Substitutions in a nanobody against a multi-ubiquitin domain-containing protein

The target was a multi-ubiquitin domain-containing protein from Bradyrhizobium.

Target sequence: MSEAEAENKHLVRIHLDRQTFESPNPTTGAALYELGDVGPHKKLFREVEGNHDDEFIPREDEQVHLKEDDHFYSQKATTIFVNGTPEAWPHRKISYEQAVKLAFPHGPTGGNIRYSVSWTKPDGQEGSLRQGQSVAVVEEMMFDVRNTDKS

Starting nanobody, numbered sequentially along the chain: QVKLEESGGGLVQAGGSLRLSCAASERTSSRPMMAWFRQAPGAEREFVAVIMARSSRTYYADSVKGRFTISRDNAKVTVYLQMNNLKREDTAVYFCAVYPGDITDDDGEIEMYWGQGTQVTVSS

The two are predicted to dock like this:
Amino acid sequence: MSEAEAENKHLVRIHLDRQTFESPNPTTGAALYELGDVGPHKKLFREVEGNHDDEFIPREDEQVHLKEDDHFYSQKATTIFVNGTPEAWPHRKISYEQAVKLAFPHGPTGGNIRYSVSWTKPDGQEGSLRQGQSVAVVEEMMFDVRNTDKS
Amino acid sequence: QVKLEESGGGLVQAGGSLRLSCAASERTSSRPMMAWFRQAPGAEREFVAVIMARSSRTYYADSVKGRFTISRDNAKVTVYLQMNNLKREDTAVYFCAVYPGDITDDDGEIEMYWGQGTQVTVSS
Repeated sequence: MSEAEAENKHLVRIHLDRQTFESPNPTTGAALYELGDVGPHKKLFREVEGNHDDEFIPREDEQVHLKEDDHFYSQKATTIFVNGTPEAWPHRKISYEQAVKLAFPHGPTGGNIRYSVSWTKPDGQEGSLRQGQSVAVVEEMMFDVRNTDKS
Repeated sequence: QVKLEESGGGLVQAGGSLRLSCAASERTSSRPMMAWFRQAPGAEREFVAVIMARSSRTYYADSVKGRFTISRDNAKVTVYLQMNNLKREDTAVYFCAVYPGDITDDDGEIEMYWGQGTQVTVSS
């Protein structure tokens, strides 16, 4: 007679897309998406203060720990292409390491392993990424990632 | 649902040329983004070329730049791959792919549709 009632003892006030909700804590990403009526083509983020990127919240059953008055917002993911394969990229930038991971999720890594990462935007701008570099993403941006060895 | 039919594969001598075709079914937009991929025996499928929906901008894998040309029939949902100066390393099954409509669809996942593939064999 007591276990079902215990689930709601720890409600936390949060803000999602400028609306206020009460949520169990901990919760899940899937529950937050449902609570905020976040559409299937949008991705949810938690605002993080300071010089840190905002936290992407996956639409999954993994636990999410809340603080009173946490602020969330949703936004449409950016479609990019990595070696011809479209990706729904949730972040505003993509790093060399992230692009390599998308192209070769099981590929070798380490100090002597080199990948060539080049990119092209729809307006014709072109560039490359070296280890530790990032570039802002735009819709339909194309990444060409190849495994290369030093000679 | 999108159905893709590839054609034009076959046996060719090194240095030769082939032209692949891929026709998409009626369930696509009139100008979808379309691509070619290939898979050699025992290897993972790799990107070859893509033509964008709106701009018709093209992108190629470095291994085929200058030898292969992707193009589209403006009157049909048909994509072509002109393959020149073929090398033994180009031997593979070639797959057409299409990215219909809204790439980030209602469930937030990107949908790609694939053909059955057509064999290209380059003899030395």

Every structure described here, and every gain, loss or lack of change, was estimated by computation rather than measured.

1. The first variant carried Tyr99→Phe in the nanobody's CDR3 and scored below the starting design, which remained the current lead. The tyrosine had rested against the target's Phe81 and Pro86 and formed a hydrogen bond to the backbone of Gly84. With phenylalanine, the complex could not be modelled reliably. Since only the hydroxyl was removed, that polar group probably helped to position the ring on the target.

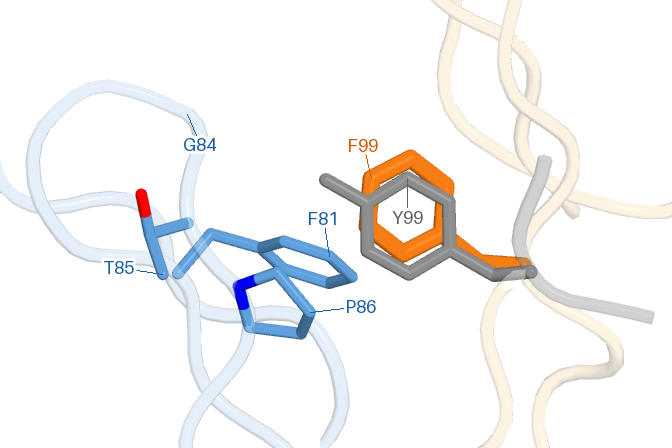
Tyr99→Phe beside the target's Phe81, Gly84, Thr85 and Pro86, with the old side chain in gray, the new one in orange and target residues in blue. The close-ups each come from a single predicted structure, whose polar contacts are dashed; some don't hold up in repeat predictions, and the text doesn't count them.

2. Met33→Ser in CDR1, together with Thr104→Asp in CDR3, was predicted to be beneficial, and this variant became the current lead. Serine kept methionine's contact with the target's Phe81, while position 104 went from grazing the target's Lys76 to grazing His41. The nanobody shifted, losing Tyr99's bond to the target's Gly84 but bringing CDR2 into new contacts: Arg54 met the target's Glu139, and the backbones of Ala53 and Ser55 bonded to its Glu140. A smaller residue at 33 may have allowed this, though the two substitutions were not separated.

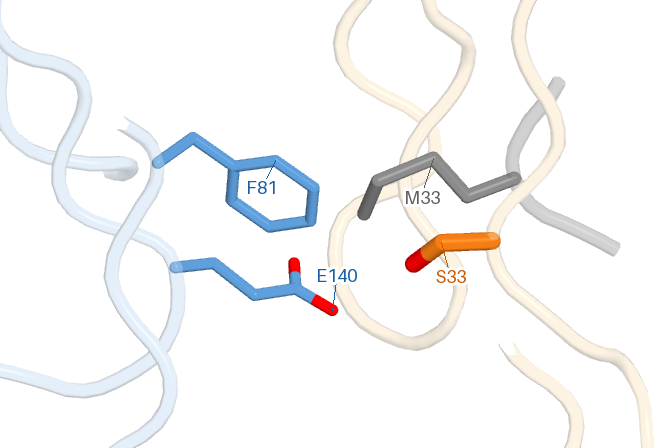
Met33→Ser, shown with the target's Phe81 and Glu140.

3. Glu109→Gly in CDR3 was predicted to be neutral and was not kept. Neither residue made a lasting contact with the target, which probably explains why removing a whole charged side chain mattered so little.

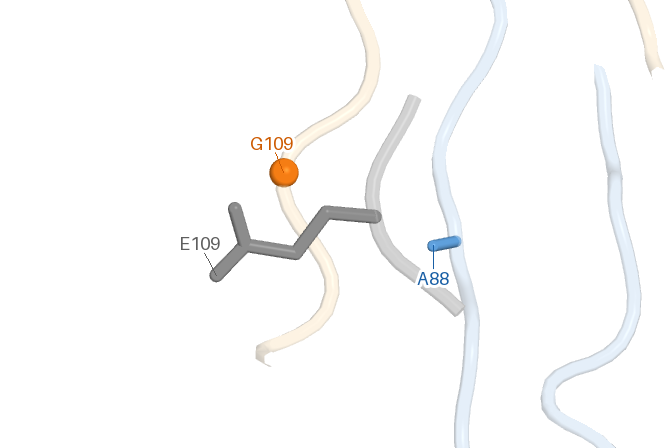
Glu109→Gly near the target's Ala88.

4. Asp106→Ser, also in CDR3, scored level with the current lead, which stayed in place. The aspartate had only brushed the target's Pro40, whereas the serine made a backbone hydrogen bond to its Lys43. Elsewhere, the nanobody's Asp62 moved near the like-charged Asp144 of the target. These effects may have cancelled, or both may have been minor.

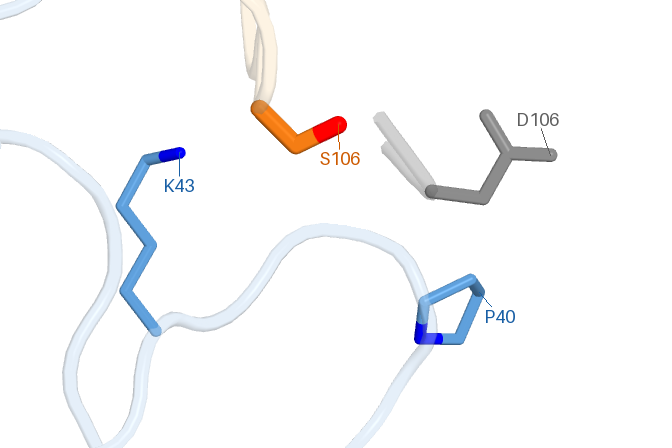
Asp106→Ser with the target's Pro40 and Lys43, the old nanobody superposed on the new pose.

5. With Ile103→Asp in CDR3, the variant was superior by the score and took over as the current lead. Isoleucine had lain against the target's Ala77 and Thr79. Aspartate gave up those contacts and made a backbone hydrogen bond to the target's His41, while the nanobody's framework Phe47 gained contact with the target's Met142. A backbone bond does not require an acidic side chain, so the gain may have come from the loop settling differently.

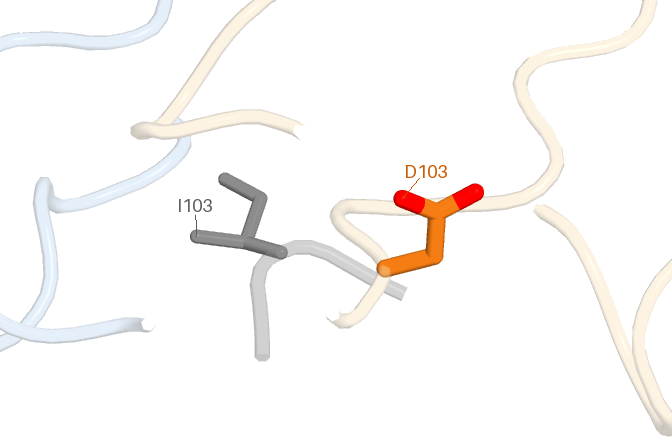
Ile103→Asp, with the old nanobody superposed on the new pose and no target residue near enough to be drawn.

6. The next variant combined Arg57→Leu and Tyr59→Asn in CDR2 with Tyr99→Asn and Ile110→His in CDR3. It scored far below the current lead and was dropped. On the target, Arg57 had touched Pro122, Tyr59 had covered Thr120 and Met142, Tyr99 had met Thr79 and Pro86, and Ile110 had lain along Pro86, Glu87 and Ala88. No dependable placement emerged afterwards. Altering contacts in both loops probably removed too much support, but no single substitution could be blamed.

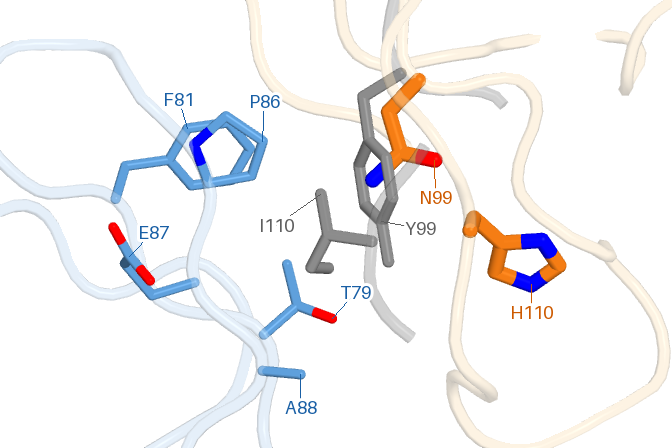
Ile110→His and Tyr99→Asn with the target's Thr79, Phe81 and Pro86 to Ala88, the variant superposed on the earlier pose.

7. Asp103→Ala made no appreciable difference to the score, so aspartate stayed. The backbone bond to the target's His41 gave way to one with Thr79, and alanine nestled against the target's Ala77, Thr79 and Ala88. The nanobody's Tyr99 moved from the target's Thr79 back toward Phe81 and Gly84. The loop apparently had comparable alternative arrangements, with no need for a charge at 103.

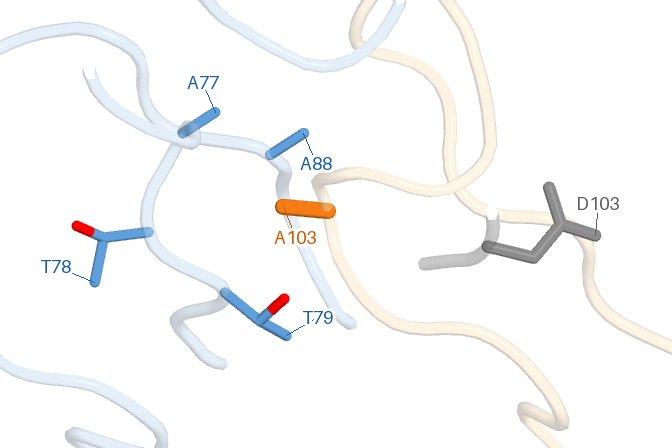
Asp103→Ala with the target's Ala77, Thr78, Thr79 and Ala88, the old nanobody superposed on the new pose.

8. Met52→Ala and Ala53→Gly in CDR2, with Asp107→Gly and Gly108→Phe in CDR3, gave a variant that scored above the current lead and replaced it. The smaller CDR2 residues preserved their contacts with the target's Phe81 and Glu140. Gly107 made a backbone bond to the target's Lys43, and Phe108 reached its Lys43, Ala77 and Pro90, where glycine had offered almost no contact. The nanobody's Val50 and Arg57 gained contacts with the target's Gly84 and Thr120 respectively, while Phe47 and Tyr59 lost some of theirs. A closer CDR2 fit and the added aromatic surface were both plausible contributors.

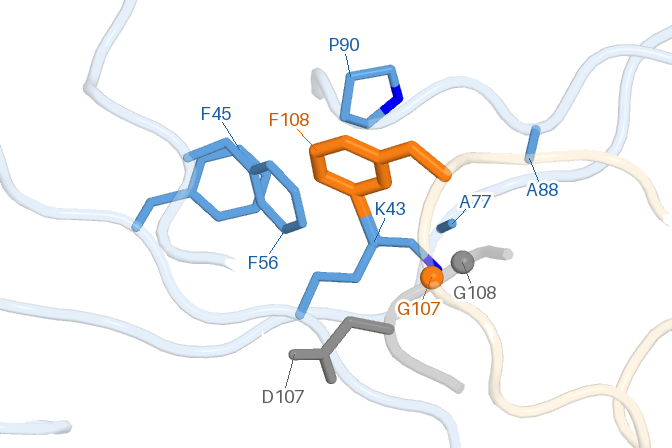
Gly108→Phe and Asp107→Gly with target residues including Lys43, Ala77, Ala88 and Pro90, the old nanobody superposed on the new pose.

9. Gly53→Asp plus Arg57→Glu in CDR2 was predicted to be strongly deleterious, and neither was carried forward. Asp53 kept the backbone bond to the target's Glu140 but placed a negative charge next to it. Arg57 had stretched across the target's Thr120 to Pro122 and Met142, bonding to Thr120 and the Glu140 backbone, whereas glutamate merely skimmed Pro122. Charge repulsion and the loss of arginine's hydrogen-bond donors could each have hurt.

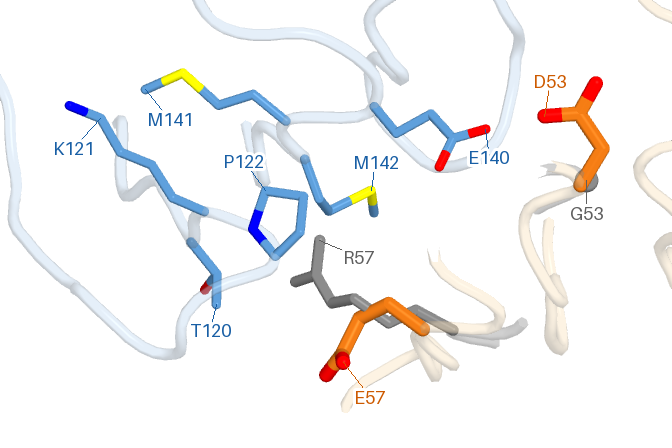
Arg57→Glu and Gly53→Asp with target residues including Thr120, Pro122, Glu140 and Met142.

10. Pairing Gly53→Tyr with Arg54→Pro produced a variant inferior by the score, leaving the current lead unchanged. Both original residues had made backbone hydrogen bonds to the target's Glu140, and Arg54 had also leaned against Glu139. Their replacements hardly reached Glu140. Proline has no backbone NH to donate, and tyrosine may have been too bulky for this close approach.

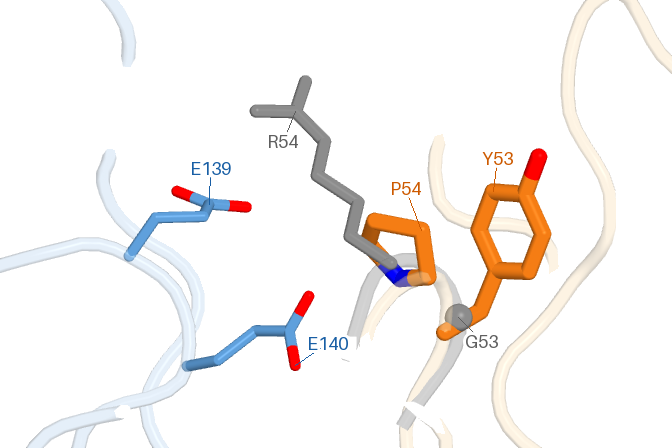
Arg54→Pro and Gly53→Tyr beside the target's Glu139 and Glu140.

11. Tyr59→Asn with Gly107→Tyr scored below the current lead and was set aside. The ring of Tyr59 had spanned the target's Asn83, Gly84 and Asp144, while asparagine offered only a hydrogen bond to Asp144. Position 107 traded its backbone bond to the target's Lys43 for a faint touch on His41. The nanobody's Arg57 also lost its bonds to the target's Thr120 and Glu140, suggesting that the disturbance spread along CDR2.

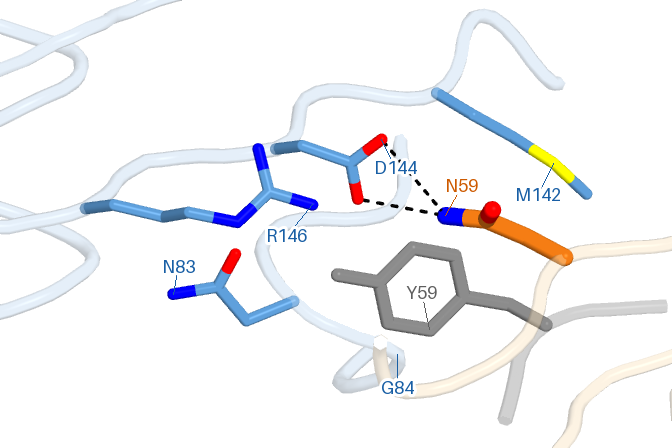
Tyr59→Asn with the target's Asn83, Gly84, Met142, Asp144 and Arg146.

12. Ser33→Trp alone was far inferior by the score, and serine was retained. Tryptophan reached more of the target than serine had, adding Glu140 and Met142 to Phe81. However, the nanobody shifted, and both its Val50 and Ala52 came away from the target's Phe81. The large ring probably acted as a wedge, gaining contacts at its neighbours' expense.

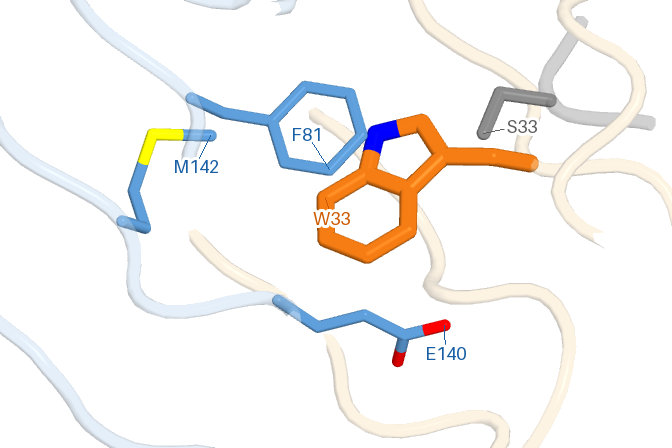
Ser33→Trp with the target's Phe81, Glu140 and Met142.

13. Ala52→Leu, Asp104→Ala, Phe108→Leu and Ile110→Thr together scored far below the current lead and were discarded. Leu52 and Thr110 touched the same target residues as their predecessors, and Ala104 lost a marginal contact with the target's His41. Leu108 only grazed the target's Ala77 and Ala88, giving up phenylalanine's hold on Lys43 and Pro90. The nanobody's Val50 also left the target's Phe81 and Gly84. Crowding at 52 and reduced nonpolar surface in CDR3 were possible causes, which this variant could not distinguish.

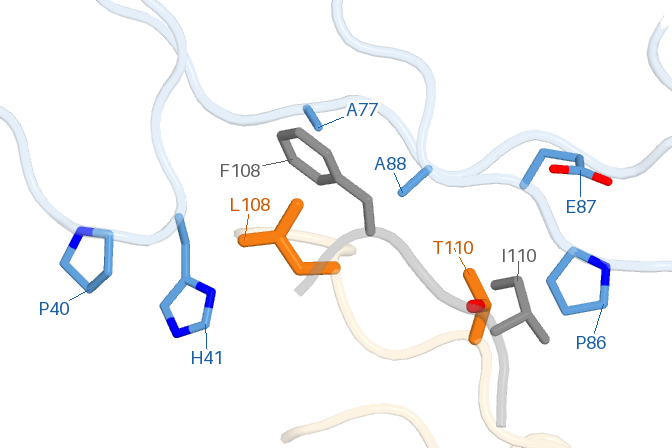
Phe108→Leu and Ile110→Thr with target residues including Ala77 and Pro86 to Ala88, the old nanobody superposed on the new pose.

14. The combination of Ala52→Ser and Tyr99→Arg was predicted to be strongly deleterious, so the current lead stood. Serine kept alanine's contacts and added a hydrogen bond to the target's Glu140. Arginine bonded to the backbone of the target's Pro86 but lacked tyrosine's contact with Thr79, and the nanobody's Ile110 lost touch with that same proline. Given the earlier phenylalanine result, losing Tyr99 seemed the likelier cause, although serine was not tested alone.

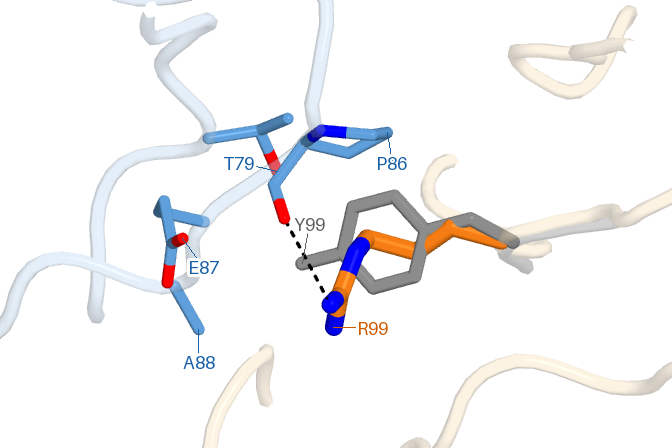
Tyr99→Arg with the target's Thr79, Pro86, Glu87 and Ala88.

15. Tyr59→Leu was inferior by the score and was not adopted. Leucine still met the target's Asn83 and Asp144 but no longer Gly84, and the nanobody's Arg57 came away from the target's Thr120, as it had in variant 11. Tyrosine's broad, flat side chain therefore seemed both to cover this surface and to help keep Arg57 in place.

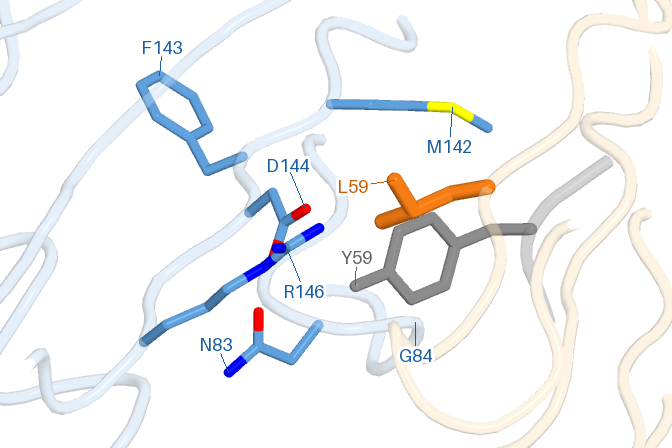
Tyr59→Leu with the target's Asn83, Gly84, Met142 to Asp144 and Arg146.

16. Asp103→Val scored above the current lead and succeeded it. Aspartate had by now only brushed the target's His41, and valine made no persistent contact. The nanobody's Phe47 and Tyr59 gained contacts with the target's Asn83 and Met142 respectively, and its Asp102 was no longer near the like-charged Glu139 of the target. Meanwhile Tyr99 lost its bond to the target's Thr79, and Phe108 left the target's Ala77. Similar changes had appeared in poorer variants, so the contacts did not clearly explain the gain.

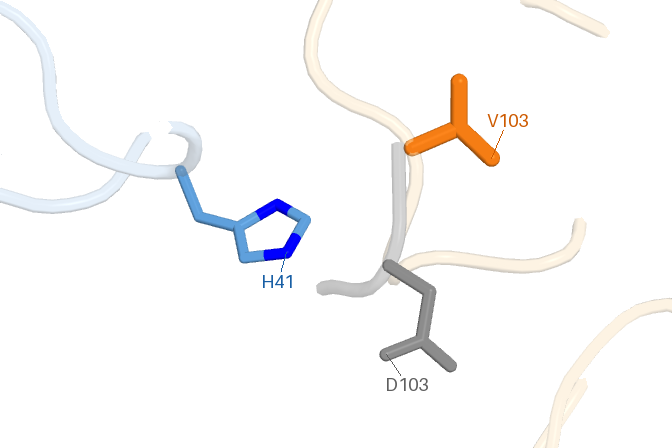
Asp103→Val near the target's His41.

Variant 16 was the best design overall, scoring far above the start with a confidently predicted interface. It carried Met33→Ser, Met52→Ala, Ala53→Gly, Ile103→Val, Thr104→Asp, Asp107→Gly and Gly108→Phe.

Final nanobody: QVKLEESGGGLVQAGGSLRLSCAASERTSSRPSMAWFRQAPGAEREFVAVIAGRSSRTYYADSVKGRFTISRDNAKVTVYLQMNNLKREDTAVYFCAVYPGDVDDDGFEIEMYWGQGTQVTVSS

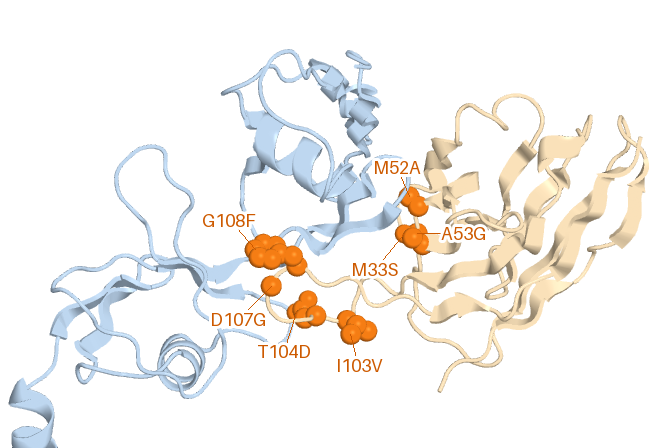
The final complex, with the target in pale blue, the nanobody in pale orange and side chains that differ from the start as orange spheres.

Against this target, the predictions favored a close fit around its Phe81, with small nanobody residues, Ser33, Val50 and Ala52, against the ring. At the target's Glu139 and Glu140, they favored a CDR2 that offered backbone hydrogen bonds from Gly53, Arg54 and Ser55, with Arg54 forming a salt bridge to Glu139. Beside it, the long hydrogen-bond donor Arg57 reached the target's Thr120, Pro122, Met142 and Glu140 backbone, and the aromatic Tyr59 covered the target's Asn83, Gly84, Met142 and Asp144. The framework added Phe47 against the target's Asn83 and Gly84, and Asp62 paired with its Arg146.

In CDR3, the predictions favored tyrosine at 99 against the target's Thr79 and Pro86, although its hydrogen bond came and went. Nonpolar Ile110 and Met112 also met the target's Pro86, and Phe108 met its Pro90, though none of these was changed alone. Nanobody positions 106 and 109 tolerated the small residues tried, and 103 influenced the score without needing a fixed contact. The predictions disfavored bulk at 33 and replacement of either Tyr59 or Tyr99. On the weaker evidence of combined substitutions, they also argued against acidic residues at 53 and 57, a large side chain at 53 and proline at 54.